Engineer: The target is a DUF7683 domain-containing protein from Gammaproteobacteria, possibly just one domain of it, and the binder is a nanobody.

Target sequence: MIDFKYKVRRYIAEYSEETEELIAEHELIDFDLNKFKIEFGEINPEQPMFGCYPISPSNISFLEKYLGNELKWDFQKSSFFVEARAI

Starting nanobody: QVQLVESGGALVQPGGSLRLSCAASGFTLKYYSMRWYRQAPGKEREWVAYIRSNGTYTSYEDSVKGRFTISRDDARNTVYLQMNSLKPEDTAVYYCAKLIGDEPLGEVLSWGQGTQVTVSS

Computed backbone of the complex, before any changes:
């Protein structure tokens, strides 16, 4: 059973490859934990994906289903992660 | 079952060094930001050092900057705290903590049991 005692925002965090600073957070709409666990290889049934899961180009088509606006994917300038933050 | 087990705490003289370890099980360390905290007798638990999940970014409480170094070995599922130039005021129980997200001041998901560091002559 997954522990849900924390309420979280789900988003894509974008960090500069040059400065390592957070540039942007891109909200994920209609987040589906089970589908995200499959896509990002989180096989532990007790993990609610509260960590930081790196995004590669192979994940883009999956993620765009959960974005309200088209995200500009530039993996040379930025790194991208699926993240959660407590609210 | 998530577990964090700290080790390496000892009695040392002022100016000495210690390396603490935090062995993680029940989750994959590389996806998580981690923090070391400490709690001296009669004081509140305070953060000491932070290491981000997605790189080598680290940050430290002012009183330990230049003396303490946090590091991670994701292949061994372990976080370390190298403590140099130890002072009596560093005496505390040291805890590692698993965080939610990558915010340095983010919420703690899990705590370890702690390891005692005592600095006295």
């Amino acid at each position: 059973m997954i522990d849900f005692k924390y309420k979280v925002r789900r988003y894509i965090a974008e960090y500069s490859e040059e400065t390592e600073e957070l540039i942007a957070e891109h909200e994920l709409i209609d987040f589906d934990l089970n589908k995200f666990k499959i896509e990002f290889g989180e096989i532990n049934p007790e993990q609610p994906m509260f960590g930081c899961y790196p995004i590669s180009p192979s994940n883009i088509s999956f993620l765009e289903k959960y974005l309200g606006n088209e995200l500009k994917w530039d993996f040379q300038k930025s790194s991208f992660f699926v993240e959660a933050r407590a609210i | 079952q998530v577990q964090l087990v700290e080790s390496g705490g000892a009695l040392v003289q002022p100016g000495g060094s210690l390396r603490l370890s935090c062995a993680a099980s029940g989750f994959t360390l590389k996806y998580y930001s981690m923090r070391w905290y400490r709690q001296a007798p009669g004081k509140e638990r305070e953060w000491v050092a932070y290491i981000r999940s997605n790189g080598t970014y680290t940050s430290y409480e002012d009183s330990v900057k230049g003396r303490f170094t946090i590091s991670r070995d994701d292949a061994r599922n372990t976080v370390y705290l190298q403590m140099n130039s130890l002072k009596p005021e560093d005496t505390a129980v040291y805890y590692c903590a698993k965080l939610i997200g990558d915010e340095p001041l983010g919420e703690v998901l899990s705590w370890g049991q702690g390891t005692q560091v005592t600095v006295s002559s």

What does the site look like?

Analyst: It spans strands and loops of the target, with a mix of aromatic, small and charged side chains. All the structures and binding effects we discuss are computed, and none is measured. Numbering runs sequentially along each chain, with no antibody scheme.

Engineer: The starting nanobody is our first parent, the best design so far. What does Y32L in its CDR1 do?

Analyst: Predicted affinity is lower. Leucine gives up tyrosine's ring and hydroxyl, but neither design can be placed reliably on the target, so contacts cannot explain the result.

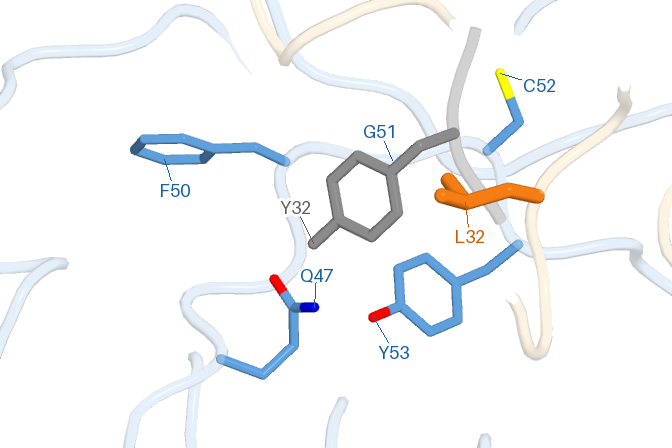
Y32L near target Q47, F50 and G51, with the old side chain gray, the new one orange and target residues blue. Here and below, any dashes link polar atoms that lie close in one sampled model; the description keeps to bonds found in a majority of the models.

Engineer: What about D102V, in CDR3?

Analyst: That is a predicted loss. A branched hydrophobic side chain replaces an acidic one, and the binding mode remains uncertain. Removing the charge is apparently not sufficient.

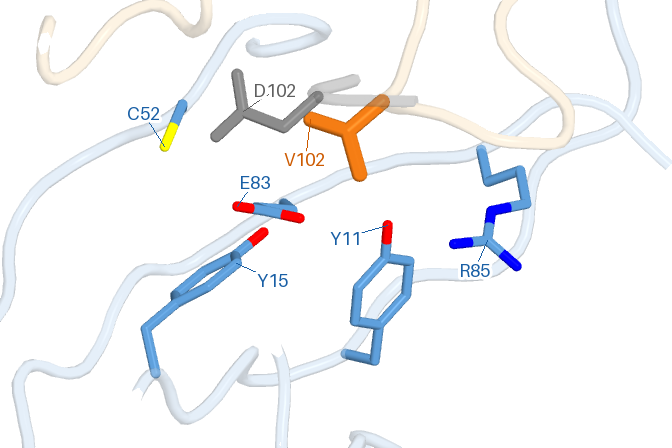
D102V with target Y15, C52, E83 and R85.

Engineer: And E103Q, next door?

Analyst: It lowers predicted affinity, so the parent stays. Glutamine is a neutral residue of about glutamate's size, but there is no dependable arrangement of the complex to show why the swap hurts.

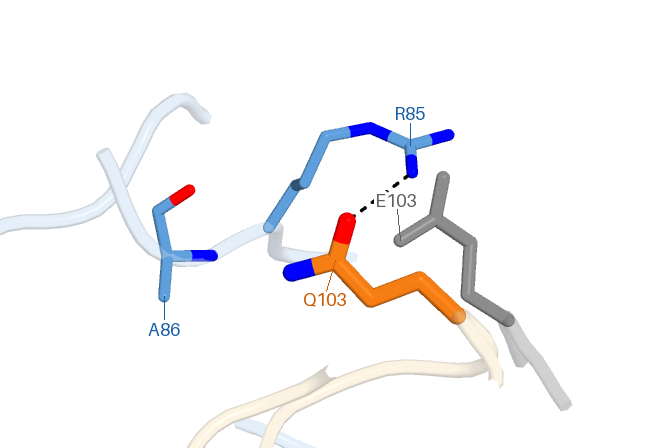
E103Q beside target R85 and A86.

Engineer: How does D102Y compare with the parent?

Analyst: It comes out as a predicted loss. With a large aromatic ring in place of aspartate, the nanobody still has no settled position, so I cannot point to a contact as the cause.

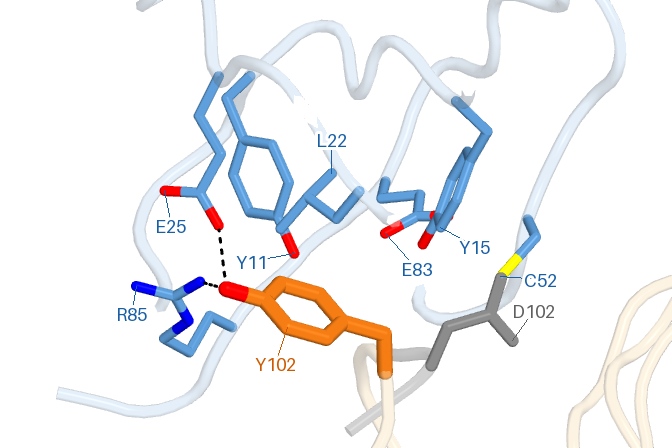
D102Y among target residues including Y15, E25, E83 and R85.

Engineer: What happens with D102G?

Analyst: Predicted affinity is far higher, and this design becomes the parent. The complex now has a well-defined geometry, with the backbone of binder G102 hydrogen bonding to target E83. Aspartate may have been repelled by that acidic strand residue. Since valine and tyrosine also remove the charge and fare worse, glycine's small size or backbone freedom probably matters most.

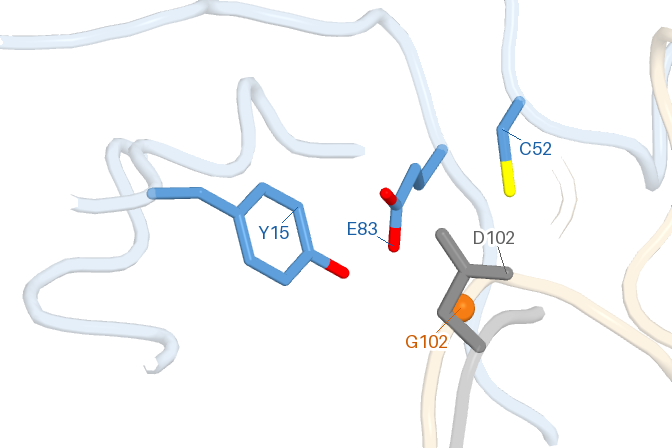
D102G with target Y15, C52 and E83.

Engineer: Over in CDR2, what does N54W do?

Analyst: It brings a predicted gain and is carried forward. Asparagine rests against target F81 alone, whereas tryptophan covers C52, P54 and F81 and hydrogen bonds to the C52 backbone. Its broad ring and NH donor seem to suit this mostly nonpolar patch, even though binder S53 loses its packing against target C52.

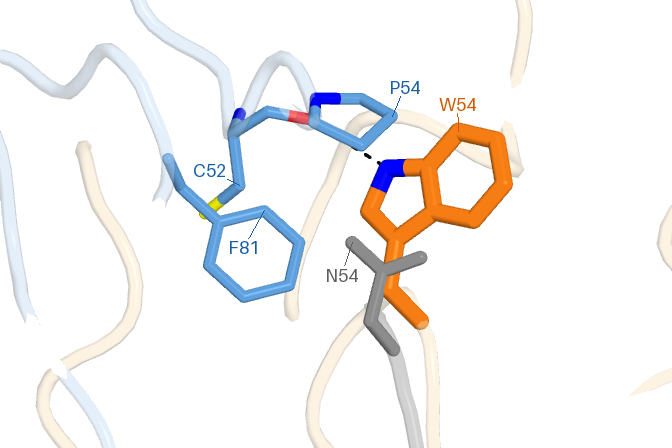
N54W beside target C52, P54 and F81.

Engineer: How does G101Y in CDR3 fare?

Analyst: The predicted loss is large. Glycine makes a backbone-to-backbone hydrogen bond with target F50. Tyrosine instead lies against target F50, A84, R85 and A86, and the nanobody shifts. Binder G102 takes over the F50 bond, and binder Y31 and Y32 make new contacts with target G51. However, Y32 loses its hydrogen bond to target Q47, and binder I100 leaves A84 and R85. The ring seems to make room by displacing useful contacts.

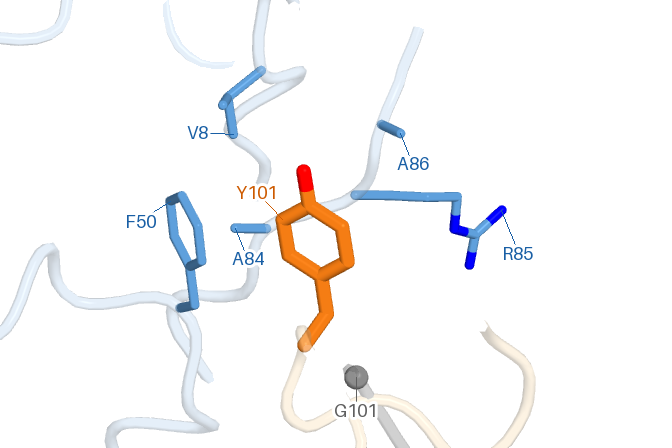
G101Y with target V8, F50, A84, R85 and A86, the old binder overlaid on the new pose.

Engineer: What about S53A in CDR2?

Analyst: Predicted affinity is higher, so the change joins D102G and N54W in the parent. Serine only grazes target C52, while alanine sits against it. A small nonpolar side chain probably matches the cysteine better than a hydroxyl does.

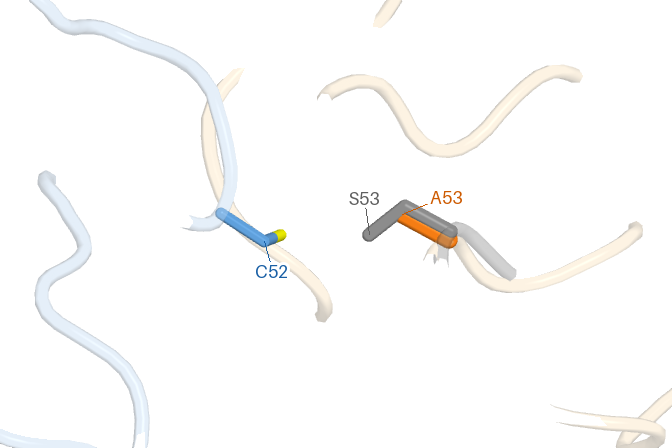
S53A next to target C52.

Engineer: And the neighboring change, R52Y?

Analyst: Predicted affinity is far lower. Binder R52 lies against target Y15 and E20, forming a salt bridge with E20 and a hydrogen bond to its backbone. Tyrosine contacts target Y15, C52 and F81 and hydrogen bonds to E83, but leaves E20. Binder T56 and Y57 also lose their hydrogen bonds to E20, which suggests that arginine supports a wider network around this loop residue.

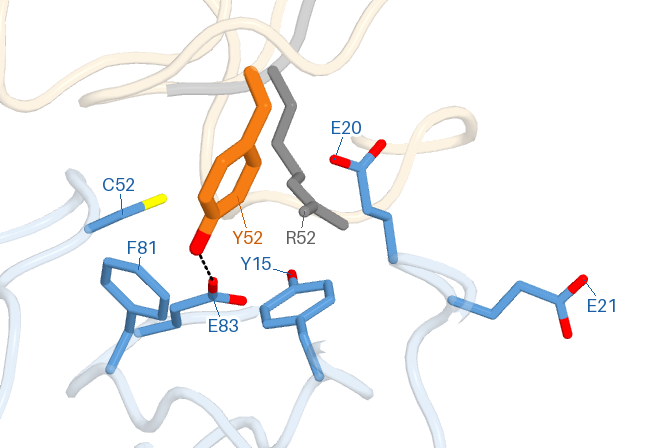
R52Y with target Y15, E20, C52, F81 and E83.

Engineer: What does R52H give?

Analyst: A predicted loss. Histidine trades arginine's E20 interactions for hydrogen bonds to target Y15 and E83 and packing with Y15, C52 and F81. Binder Y57 gains contact with target Y15, but binder Y32 loses target F50, W54 loses its packing with C52, and T56 loses its backbone bond to E20. The new contacts apparently cannot replace the charge pairing.

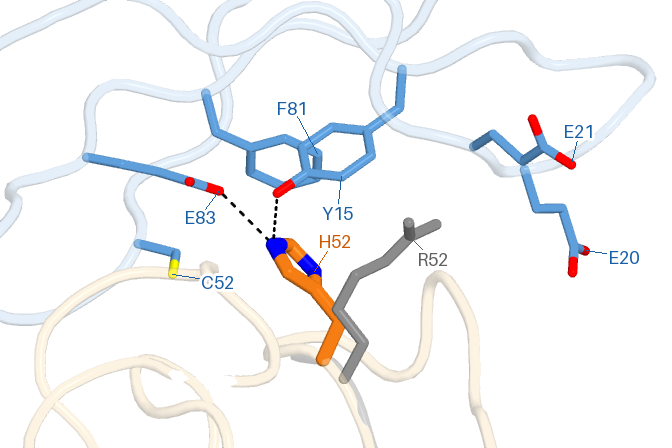
R52H among target Y15, E20, C52, F81 and E83.

Engineer: Further along CDR2, what about Y57F?

Analyst: Predicted affinity is essentially unchanged, and the parent stays. Phenylalanine keeps the backbone hydrogen bond to target E20, though tyrosine's packing there goes, as does the salt bridge from binder E103 to target R85. The hydroxyl looks dispensable, which fits a bond made through the backbone.

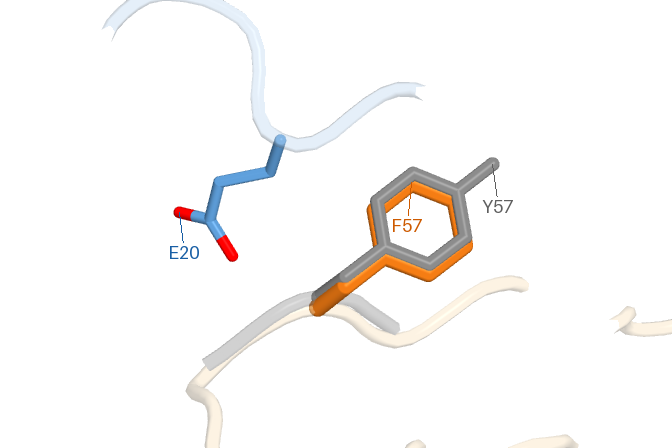
Y57F beside target E20.

Engineer: How does W54F turn out?

Analyst: It lowers predicted affinity. Phenylalanine still meets target P54 and F81, but lacks tryptophan's packing with C52 and has no donor for that residue's backbone. Asparagine misses those C52 contacts too, so they probably account for tryptophan's advantage.

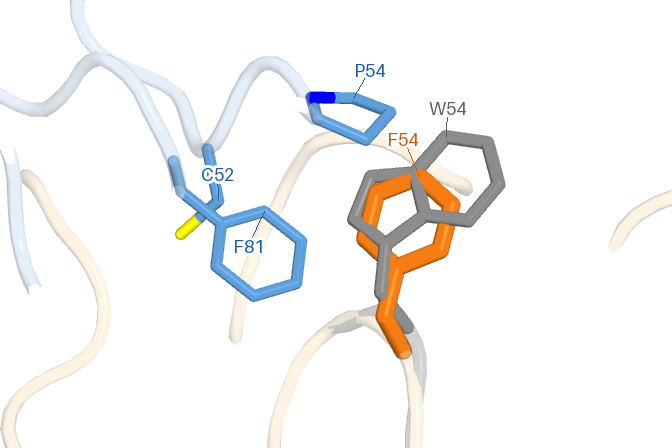
W54F with target C52, P54 and F81.

Engineer: Back in CDR3, what does G102F do?

Analyst: It causes a large predicted loss. In this parent, the glycine backbone hydrogen bonds to target Y15 and E83. Phenylalanine replaces those bonds with packing against Y15, C52 and E83. Binder R52 also loses its packing with Y15 and E20 and its bond to the E20 backbone, so the ring probably crowds the space arginine needs.

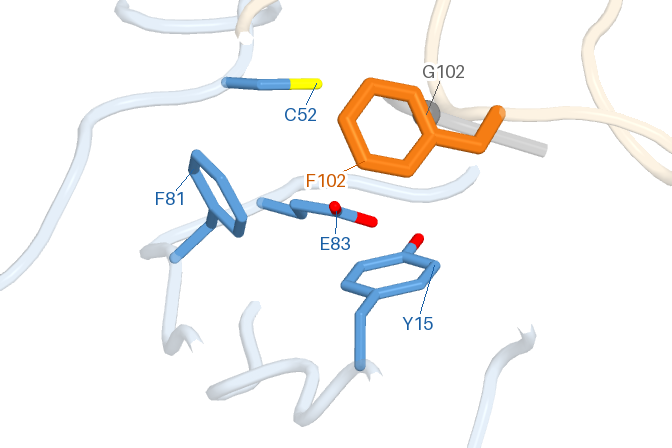
G102F among target Y15, C52, F81 and E83.

Engineer: And G101V?

Analyst: Predicted affinity is much lower. Valine keeps glycine's backbone bond to target F50 and adds contacts with G51, C52 and E83. Yet binder G102 loses its bond to E83, and binder R52 no longer rests against target E20. Together with the tyrosine result, this suggests that bulk at position 101 disrupts the surrounding interface.

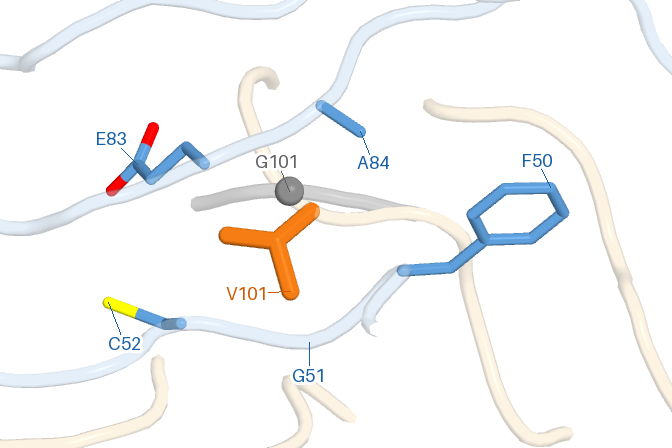
G101V with target F50, G51, C52 and E83.

Engineer: What is the result for R52I in CDR2?

Analyst: A predicted loss, so arginine stays. Isoleucine only brushes target Y15 and E20, and its short nonpolar side chain can make neither the salt bridge nor the hydrogen bond. Like tyrosine and histidine, it gives up arginine's hold on E20, the likely shared cost.

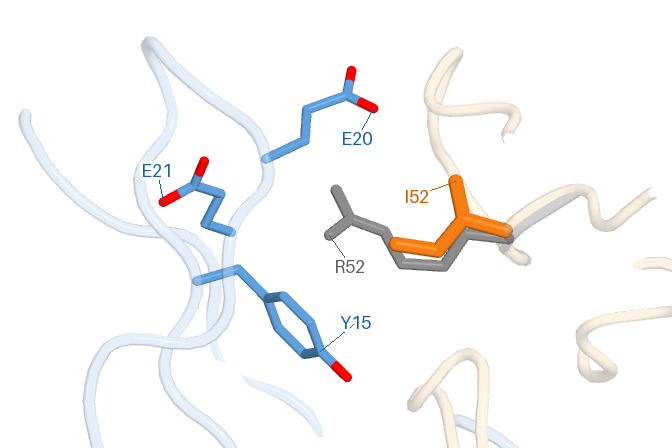
R52I near target Y15, E20 and E21.

Engineer: What about G26F in CDR1?

Analyst: The design is about level with the parent in predicted affinity and is not kept. Either residue makes only glancing contact with target N44 and Q47, so the ring probably has little to engage. Binder Y32 loses its packing with target F50, and binder E103 its salt bridge with target R85, without an evident cost.

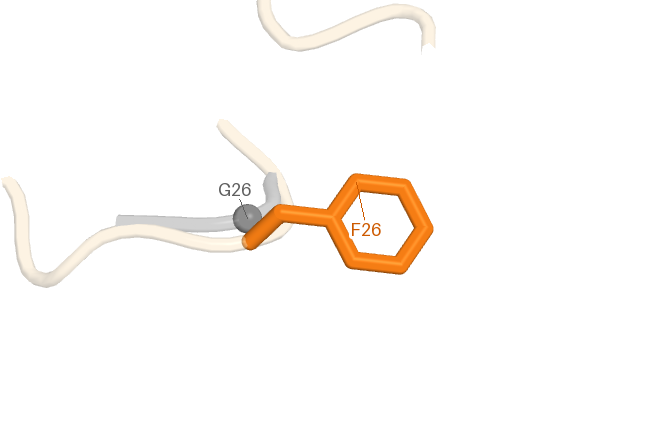
G26F, with no target residue close enough to be drawn.

Engineer: How does Y32L fare on the current parent?

Analyst: Predicted affinity is lower. Binder Y32 hydrogen bonds to target Q47 and lies against F50 and G51, while leucine just skims G51. Binder I100 picks up a contact with target Y6, but that apparently does not make up for the missing ring and hydroxyl.

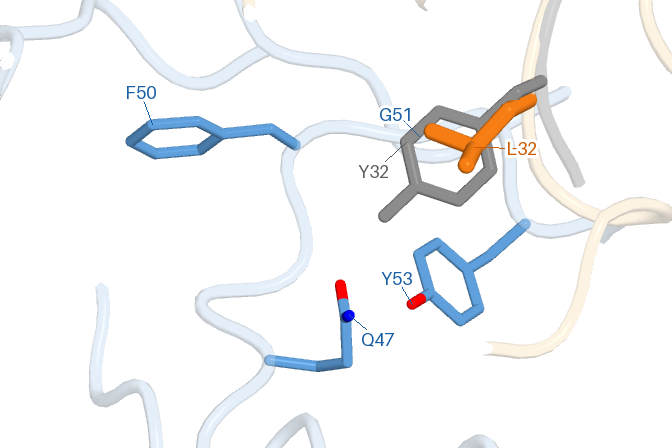
Y32L with target Q47, F50, G51 and Y53.

Engineer: Which design is best overall?

Analyst: The one carrying S53A, N54W and D102G. Its predicted affinity is far higher than the starting nanobody's, and its interface is modelled with confidence.

Its sequence is: QVQLVESGGALVQPGGSLRLSCAASGFTLKYYSMRWYRQAPGKEREWVAYIRAWGTYTSYEDSVKGRFTISRDDARNTVYLQMNSLKPEDTAVYYCAKLIGGEPLGEVLSWGQGTQVTVSS

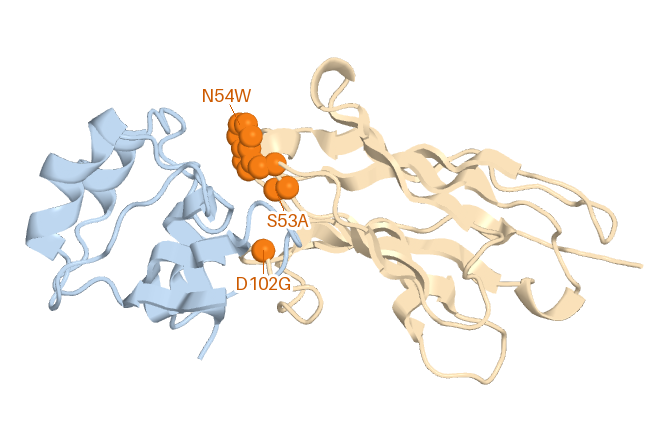
The whole final complex, with the target pale blue, the binder pale orange and the side chains that differ from the start as orange spheres.

Engineer: So what does this target want from a binder?

Analyst: In CDR3, the predictions favor glycine at 101 and 102, where the backbone bonds to target F50, Y15 and E83. Hydrophobic side chains flank them, with binder I100 against target F50 and A84 through A86, and binder L109 against target Y6 and F50, though no change tests those two.

In CDR2, they favor arginine at 52 to pair with target E20, supported by hydrogen bonds from binder T56 and the backbone at 57. They also favor a small nonpolar alanine at 53 against target C52, and tryptophan at 54 to cover target C52, P54 and F81 while donating a hydrogen bond. In CDR1, tyrosine at 32 suits target Q47, F50 and G51, while binder Y31 bonds backbone to backbone with target C52 and contacts Y53 and P54.

Phenylalanine is tolerated at binder positions 26 and 57 without a predicted gain. The predictions argue against adding bulk at 101 or 102, giving up the arginine at 52, and using smaller, purely nonpolar side chains at 32 or 54. Extra local contacts are a poor trade when they cost the hydrogen bonds and charge pairing around target E20 and E83.